Nanobody variants against a bacterial OB-fold protein

A phenylalanine on a helical stretch of the target, a bacterial OB-fold nucleic acid binding domain-containing protein, lay at the heart of the modelled site, with the nanobody's loops and framework gathered around it. Nothing here was measured in an experiment: structures and outcomes alike were computed.

Target sequence: MKKSLISLFSMLIMSFSVHATEARIEAYKAPFHVGETVMACGKVAQVSQGKKSQYLNLDKSYPNQTLTILIWNRNLKPFEERFGKLDNLEDQKICVRGKITEYKNKLQIQVSNPQYLRLMK

Starting nanobody: QWQLVESGGGLVQAGGSLRLSCTASGFILRLFNVGWYRQTAGNEREWVAFITANGMLLYADSVKGRFTISRDNAKNTVYLQMNSLKPEDTAVYYCAALRRAGGLTYTIWGQGTPVTVSS

This is the structural model for those sequences.
Amino acid sequence: MKKSLISLFSMLIMSFSVHATEARIEAYKAPFHVGETVMACGKVAQVSQGKKSQYLNLDKSYPNQTLTILIWNRNLKPFEERFGKLDNLEDQKICVRGKITEYKNKLQIQVSNPQYLRLMK
Amino acid sequence: QWQLVESGGGLVQAGGSLRLSCTASGFILRLFNVGWYRQTAGNEREWVAFITANGMLLYADSVKGRFTISRDNAKNTVYLQMNSLKPEDTAVYYCAALRRAGGLTYTIWGQGTPVTVSS
Repeated sequence: MKKSLISLFSMLIMSFSVHATEARIEAYKAPFHVGETVMACGKVAQVSQGKKSQYLNLDKSYPNQTLTILIWNRNLKPFEERFGKLDNLEDQKICVRGKITEYKNKLQIQVSNPQYLRLMK
Repeated sequence: QWQLVESGGGLVQAGGSLRLSCTASGFILRLFNVGWYRQTAGNEREWVAFITANGMLLYADSVKGRFTISRDNAKNTVYLQMNSLKPEDTAVYYCAALRRAGGLTYTIWGQGTPVTVSS
């Protein structure tokens, strides 16, 4: 009789611990998390400029980057206010919270607000 | 209990081909996102090719057009066909499977299979 009550209580504790927060991942695990919101971390290998956007390429430079952080130019000003020119992020470790999406066989996170980008020192 | 076992690695001349196999025991591989990673000495592990549970395929640019990932659910196995091999493809190749279900994340890694491409 006592063992049955302990077992039920133990199962409830196990269920509580299963409701952990979103995954924090190293960028190389990004393919596992397509369509999911994660905290993805990696070293900025390259900052590059597109027509309407800025790119932070993690781990390796284009075209071999592990994951791209895309910032639309219309959202760029608050990032520049916090970090200066985005080129300053080259060779720095960052973590970015956002949804991993695929576009033309490239993995990316679009970030609209600098609060979702953390410089790791 | 739950295992992924890679096979098919070895020594091959540049321009040659190898087929790697990744077989699961103790779980149903079809339900998992499955991928191949590779690692060279002194470097971090990099992803090579993925097949998601939904059937989406992803390839690293360095292997696109040369490598093909496929799945045989009847054999509980994922394959990596590697054609037109280059010396820079030399690495230890790892199979990995990941599934999120019921708030849990299930991650299984194989032990790796060495591939050497000689010039």

That phenylalanine was the target's Phe32, with residues numbered sequentially along each chain rather than by an antibody scheme. Every replacement was made in the nanobody, and each trial was compared with the parent sequence, the best design up to that point.

Trial 1. R100N+G103L changed CDR3, where Arg100 formed a salt bridge with target Glu36 and Gly103 had no stable contact. The prediction was essentially unchanged, and the parent sequence stayed. In a shifted pose, Asn100 hydrogen-bonded to Glu36 and Leu103 grazed target Ser17 and Val18. The hydrogen bond may have partly stood in for the charge pair.

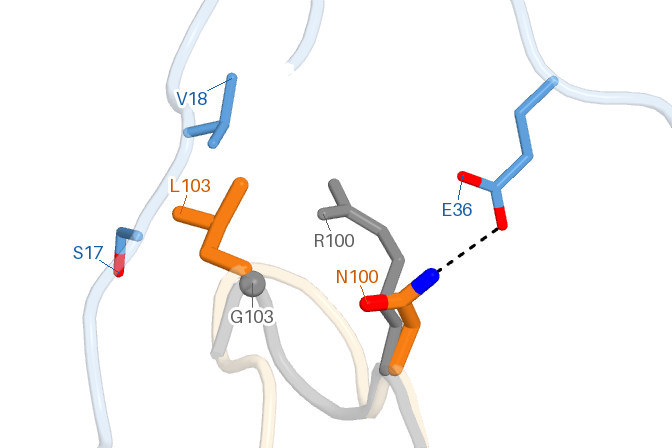
R100N+G103L near target Ser17, Val18 and Glu36, with old side chains in gray, new ones in orange and target residues in blue. These views use one predicted model apiece and draw its polar contacts as dashes; only those that persist from model to model count as bonds in the text.

Trial 2. R100Y+G103I put an aromatic ring in place of the arginine paired with target Glu36, and a branched side chain in place of the free glycine. The variant ranked worse. It could not be placed reliably on the target, so contacts could not show which replacement was responsible.

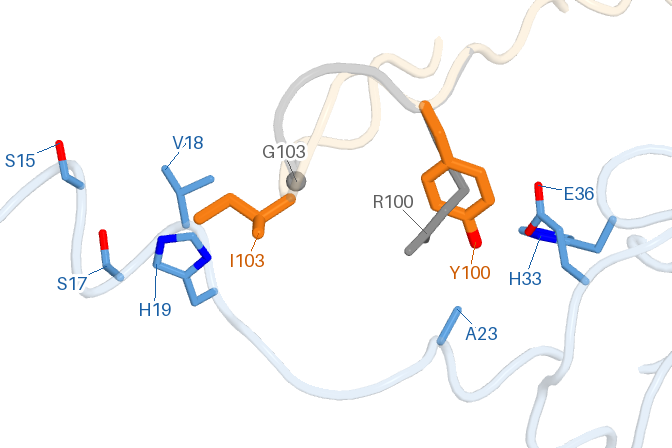
R100Y+G103I overlaid on the parent pose, near target Val18, His33 and Glu36.

Trial 3. F50Y added a hydroxyl to the CDR2 ring that rested against target Pro31 and Phe32. Predicted affinity fell. No dependable binding geometry emerged, but a polar group may have been costly to bury on this nonpolar patch.

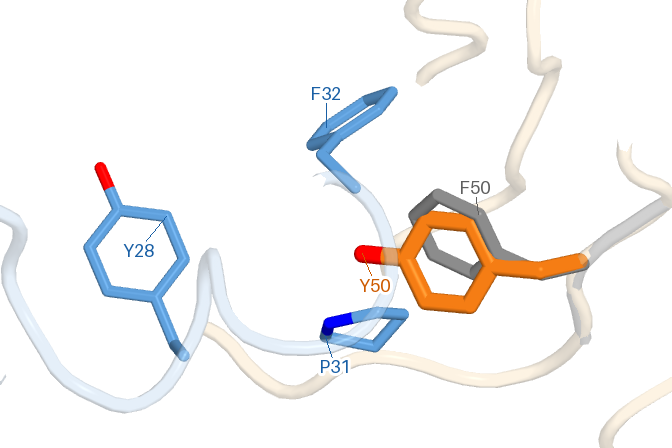
F50Y overlaid on the parent pose, beside target Tyr28, Pro31 and Phe32.

Trial 4. L58I altered a CDR2 leucine lying against target Pro31, Glu102 and Leu107. It came out behind in the prediction, with an uncertain pose. Isoleucine is the same size but branches nearer the backbone, which suggested that shape mattered here.

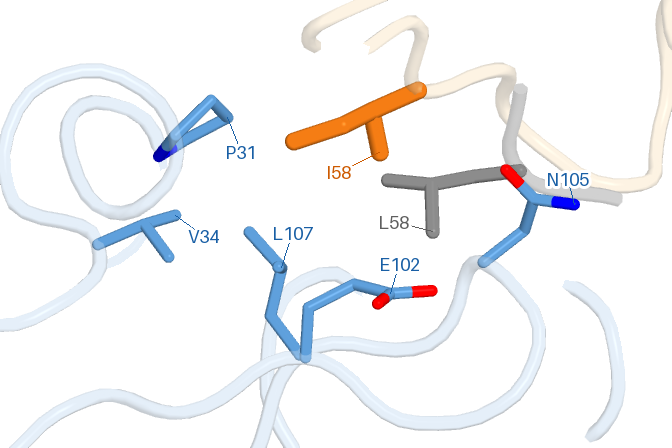
L58I among target Pro31, Glu102 and Leu107.

Trial 5. Y59P+R100H replaced Tyr59 in CDR2, whose backbone hydrogen-bonded to target Asn105, and the arginine bridging to target Glu36. The pair was computed to be unfavorable and gave no trustworthy pose. Proline restricts the backbone and lacks an amide hydrogen, so it may have disturbed CDR2, though its effect was not isolated.

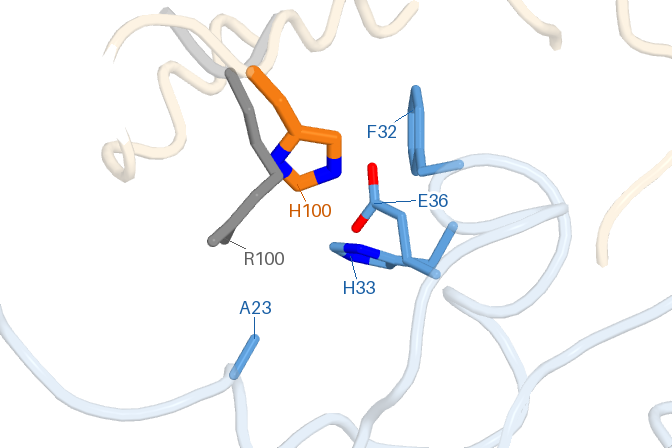
R100H overlaid on the parent pose, near target Phe32, His33 and Glu36.

Trial 6. N33L exchanged a CDR1 asparagine touching target Phe32 for a hydrophobic residue of similar size. This ranked worse, and the complex was poorly defined. The polar amide may have offered something that leucine could not, even beside an aromatic ring.

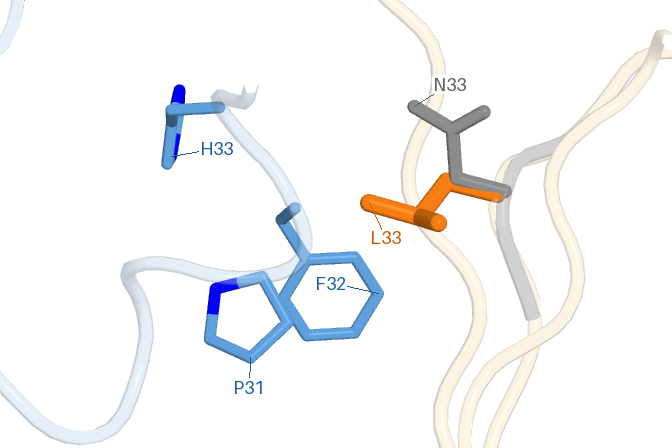
N33L overlaid on the parent pose, beside target Pro31, Phe32 and His33.

Trial 7. T107E introduced a negative charge in CDR3, where threonine had made no lasting contact. Predicted affinity rose sharply, and the variant became the parent sequence. Glu107 formed a salt bridge with target Lys29, on the same helical stretch as Phe32. Pairing that lysine probably explained the gain, which came despite binder Leu58 losing touch with target Glu102.

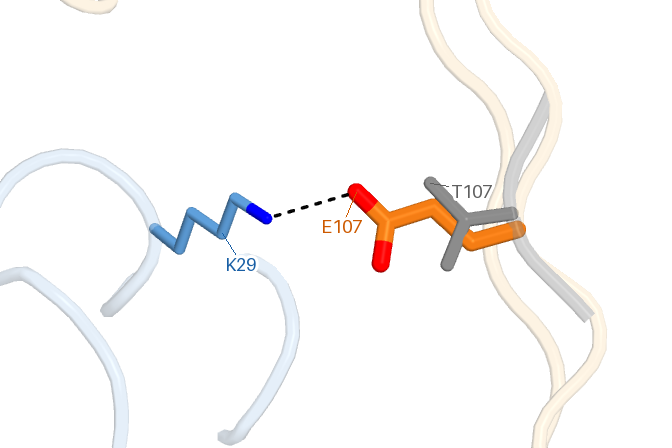
T107E beside target Lys29.

Trial 8. F50W enlarged the CDR2 ring that sat on target Pro31 and Phe32. The variant came out far behind in the prediction. Its pose was unresolved, but the bulky indole plausibly did not fit a space suited to phenylalanine.

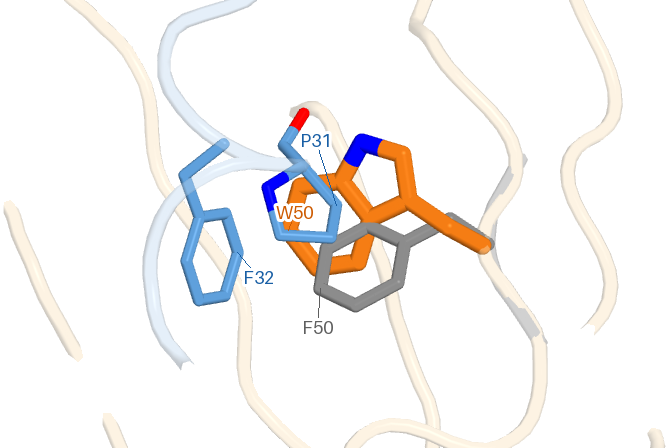
F50W overlaid on the parent pose, next to target Pro31 and Phe32.

Trial 9. M56L+R100K changed a CDR2 methionine touching target Val34 and the arginine paired with target Glu36. It ranked better, and both replacements were carried forward. Leu56 still touched Val34, while Lys100 kept the salt bridge, lay against target Thr21 and hydrogen-bonded to target His33. Binder Gly103 also gained backbone hydrogen bonding with Thr21, and binder Trp2 reached target Phe16. The broader interface may have helped, but neither replacement could be credited alone.

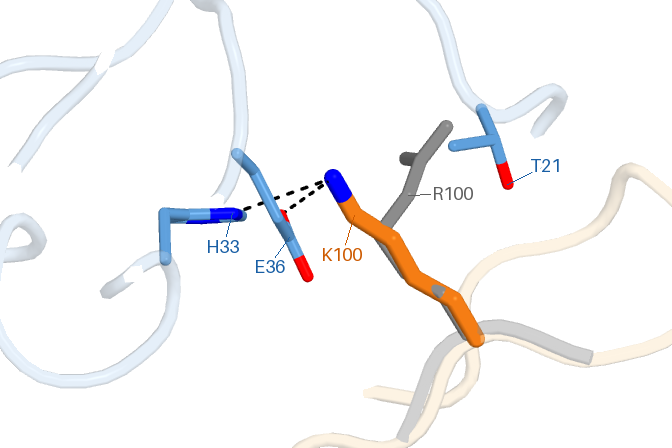
R100K with target Thr21, His33 and Glu36, the old binder overlaid on the new pose.

Trial 10. F50M+T105S replaced the ring on target Pro31 and Phe32, and a CDR3 threonine that by then hydrogen-bonded to target His19 and Thr21. The combination was computed to be unfavorable. Met50 kept the ring's partners, but Ser105 lost its hold, and binder Trp47 and Leu58 parted from target Leu107 and Pro31, respectively. Looser central packing, a released loop or both could have been the cause.

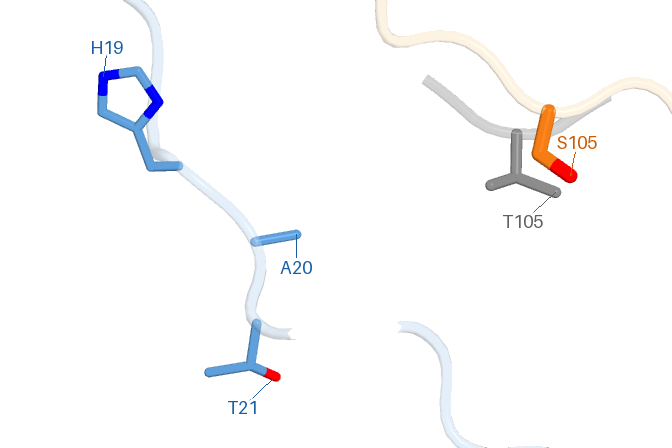
T105S alongside target His19, Ala20 and Thr21.

Trial 11. K100L+Y106R replaced the lysine contacting target Thr21, His33 and Glu36, and a CDR3 tyrosine resting on target Phe16 and Val18. Predicted affinity fell steeply. Leu100 still touched His33 and Glu36 but could offer them no polar bonds, and Arg106 found no regular partner. Setting a hydrocarbon beside an acid while giving up aromatic packing was a likely explanation.

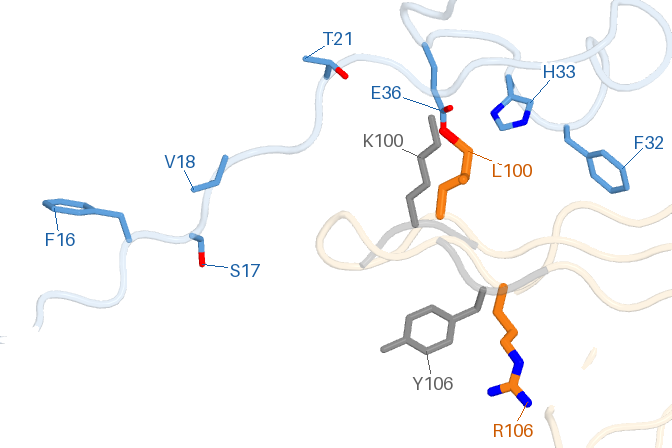
K100L+Y106R with target Phe16, Val18, His33 and Glu36.

Trial 12. F32Y+I108Y changed the nanobody's own Phe32, a CDR1 residue with no stable contact, and Ile108 in CDR3, which leaned on target Phe16. The result ranked worse. Neither tyrosine engaged the target, and binder Trp2 also left Phe16. Those losses may have contributed, although an effect within CDR1 could not be excluded.

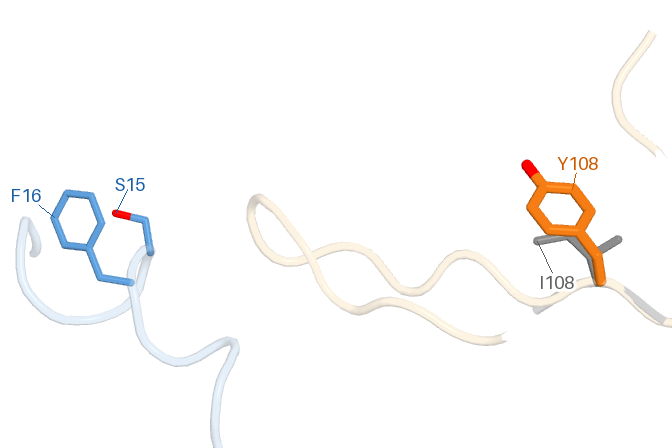
I108Y near target Ser15 and Phe16.

Trial 13. G103D+T105A altered CDR3 residues whose backbones bonded to target Thr21 and His19, respectively. The variant finished about level with the parent sequence and was not kept. Both positions retained their backbone hydrogen bonds, which depend little on the side chain and perhaps explained the tolerance.

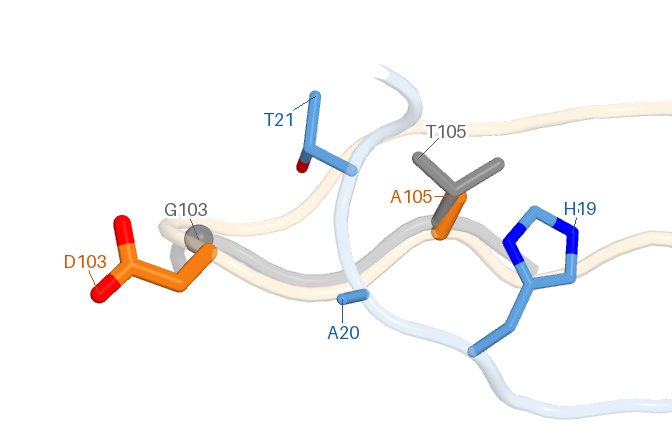
G103D+T105A along target His19, Ala20 and Thr21.

Trial 14. T52L+L104E replaced an unengaged CDR2 threonine and a CDR3 leucine that touched target Val18 and bonded through its backbone to target Thr21. It came out ahead in the prediction and became the parent sequence. Leu52 settled against target Val34, whereas Glu104 made no persistent contact, and binder Trp2 and Lys100 let go of target Phe16 and Thr21. The new hydrophobic contact may have outweighed these losses, but the replacements were not tested separately.

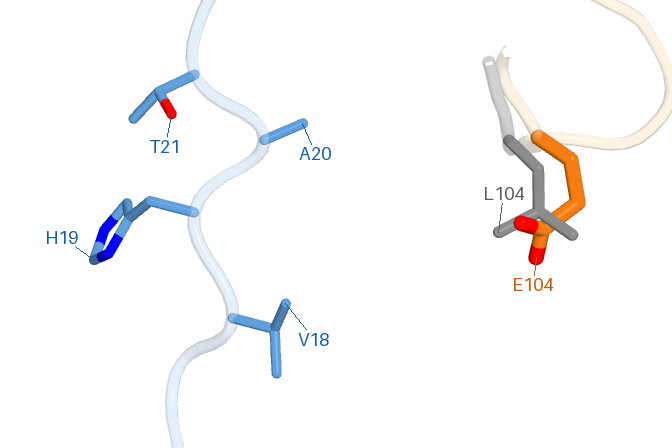
L104E near target Val18, His19 and Thr21.

Trial 15. A96G+K100S shortened CDR3 residues that met target Phe32 and Glu36, respectively. Predicted affinity hardly moved, so the parent sequence remained. Gly96 and Ser100 only brushed those partners, and binder Trp109 switched from target Tyr28 to Phe32, possibly compensating. As in trial 1, the salt bridge to Glu36 appeared dispensable.

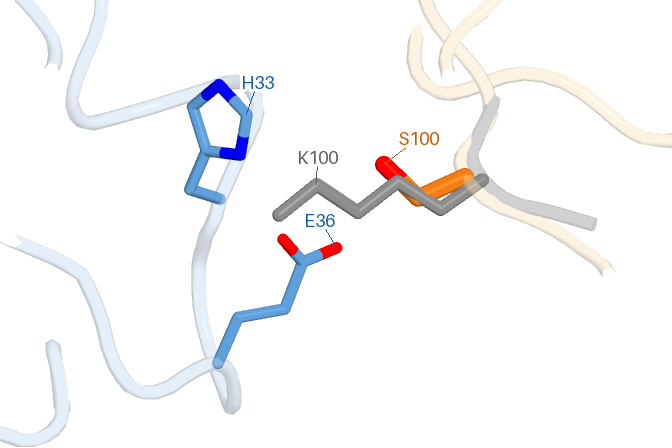
K100S with target His33 and Glu36, the old binder overlaid on the new pose.

Trial 16. F50W+Y59F enlarged the ring on target Pro31 and Phe32 and removed the hydroxyl from the tyrosine whose backbone bonded to target Asn105. This was computed to be strongly unfavorable, and no reliable pose was found. F50W had done similar damage alone, making tryptophan the likelier cause.

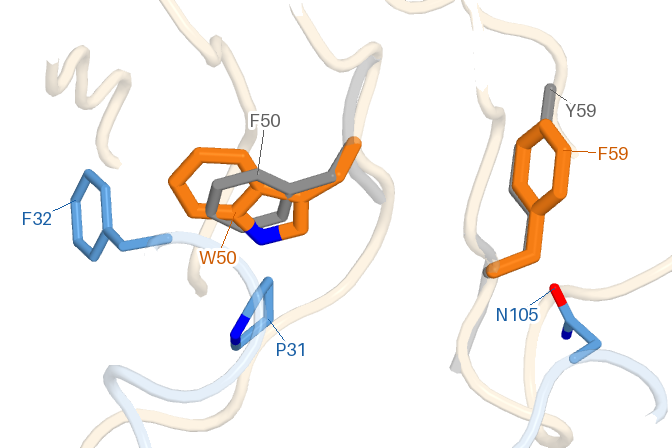
F50W+Y59F with target Pro31, Phe32 and Asn105.

Trial 17. L57I changed a CDR2 leucine that only skimmed target Asn105. The ranking stayed about the same, and the replacement was not carried forward. Ile57 made equally faint contact, so the position probably lay too far out for branching to matter.

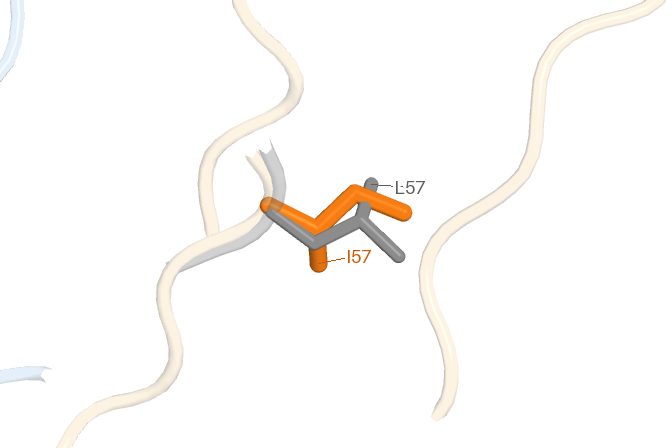
L57I, the old binder overlaid on the new pose, with no target residue close enough to draw.

Trial 18. L56T+Y59F replaced Leu56, which by then lay against target Glu102, and the tyrosine bonded through its backbone to target Asn105. The variant came out behind in the prediction. Phe59 kept that bond, but Thr56 lost contact, the pose shifted, and binder Asn33 and Arg45 slipped off target Phe32 and Tyr28. This pointed toward the shorter, more polar threonine without proving it responsible.

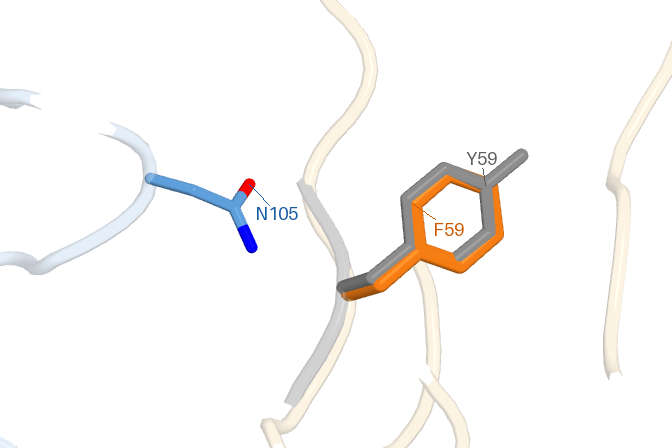
Y59F beside target Asn105.

Trial 19. R30S removed a positive charge from a CDR1 position with no sustained target contact. The change was computed to be roughly neutral, and the parent sequence stood. Ser30 was no more engaged, consistent with a position outside the interface.

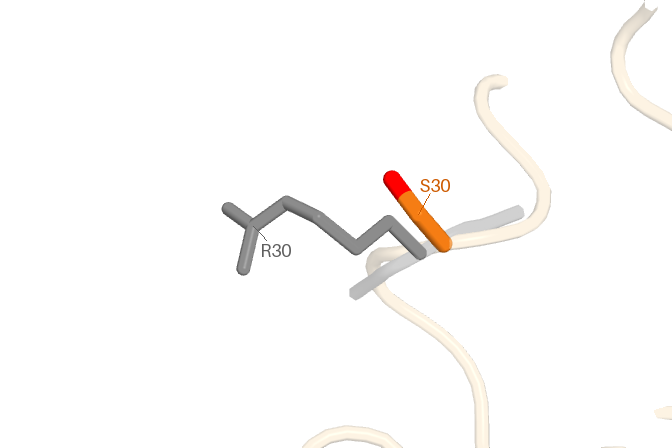
R30S, with no target residue near enough to be shown.

The best design overall came from trial 14. It carried T52L+M56L+R100K+L104E+T107E, had a confidently predicted interface and ranked far better than the starting nanobody.

Final nanobody: QWQLVESGGGLVQAGGSLRLSCTASGFILRLFNVGWYRQTAGNEREWVAFILANGLLLYADSVKGRFTISRDNAKNTVYLQMNSLKPEDTAVYYCAALRKAGGETYEIWGQGTPVTVSS

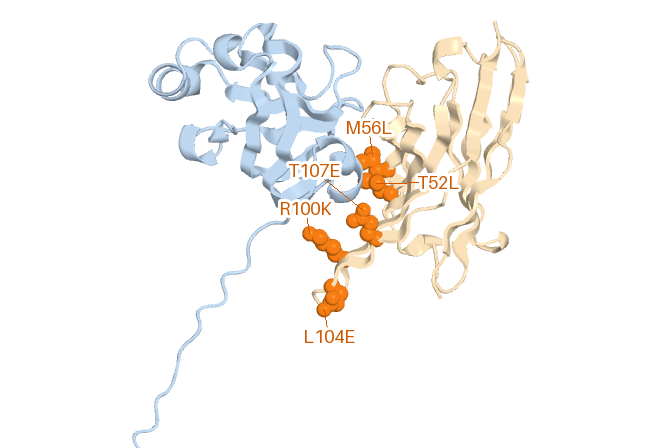
The whole final complex, with the target in pale blue, the binder in pale orange and side chains that differ from the start as orange spheres.

The predictions favored a close, largely aromatic fit around the target's Tyr28, Pro31 and Phe32. On the binder, this came from framework residues Tyr37, Trp47 and Trp109 together with Phe50, Leu58 and Leu98. Phenylalanine was preferred at position 50, leucine over isoleucine at 58, and asparagine over leucine at 33, where the final model showed a hydrogen bond to the backbone of target Phe32.

Around that core, the clearest predicted gain came from glutamate at binder position 107, facing target Lys29. Leucines at 52 and 56, against target Val34 and Glu102, and lysine at 100, against target Glu36, each belonged to a favorable pair, although small polar residues were also tolerated at 100. Binder Glu46 and Asp61 formed salt bridges with target Lys60 and Lys106 but were never varied.

The predictions disfavored a larger or more polar ring at binder position 50, above all tryptophan. Combinations containing proline at 59, threonine at 56, tyrosine at 108, or leucine at 100 with arginine at 106 also ranked worse. Overall, they favored preserving the shape of the core and adding complementary charge and hydrophobic contact at its rim.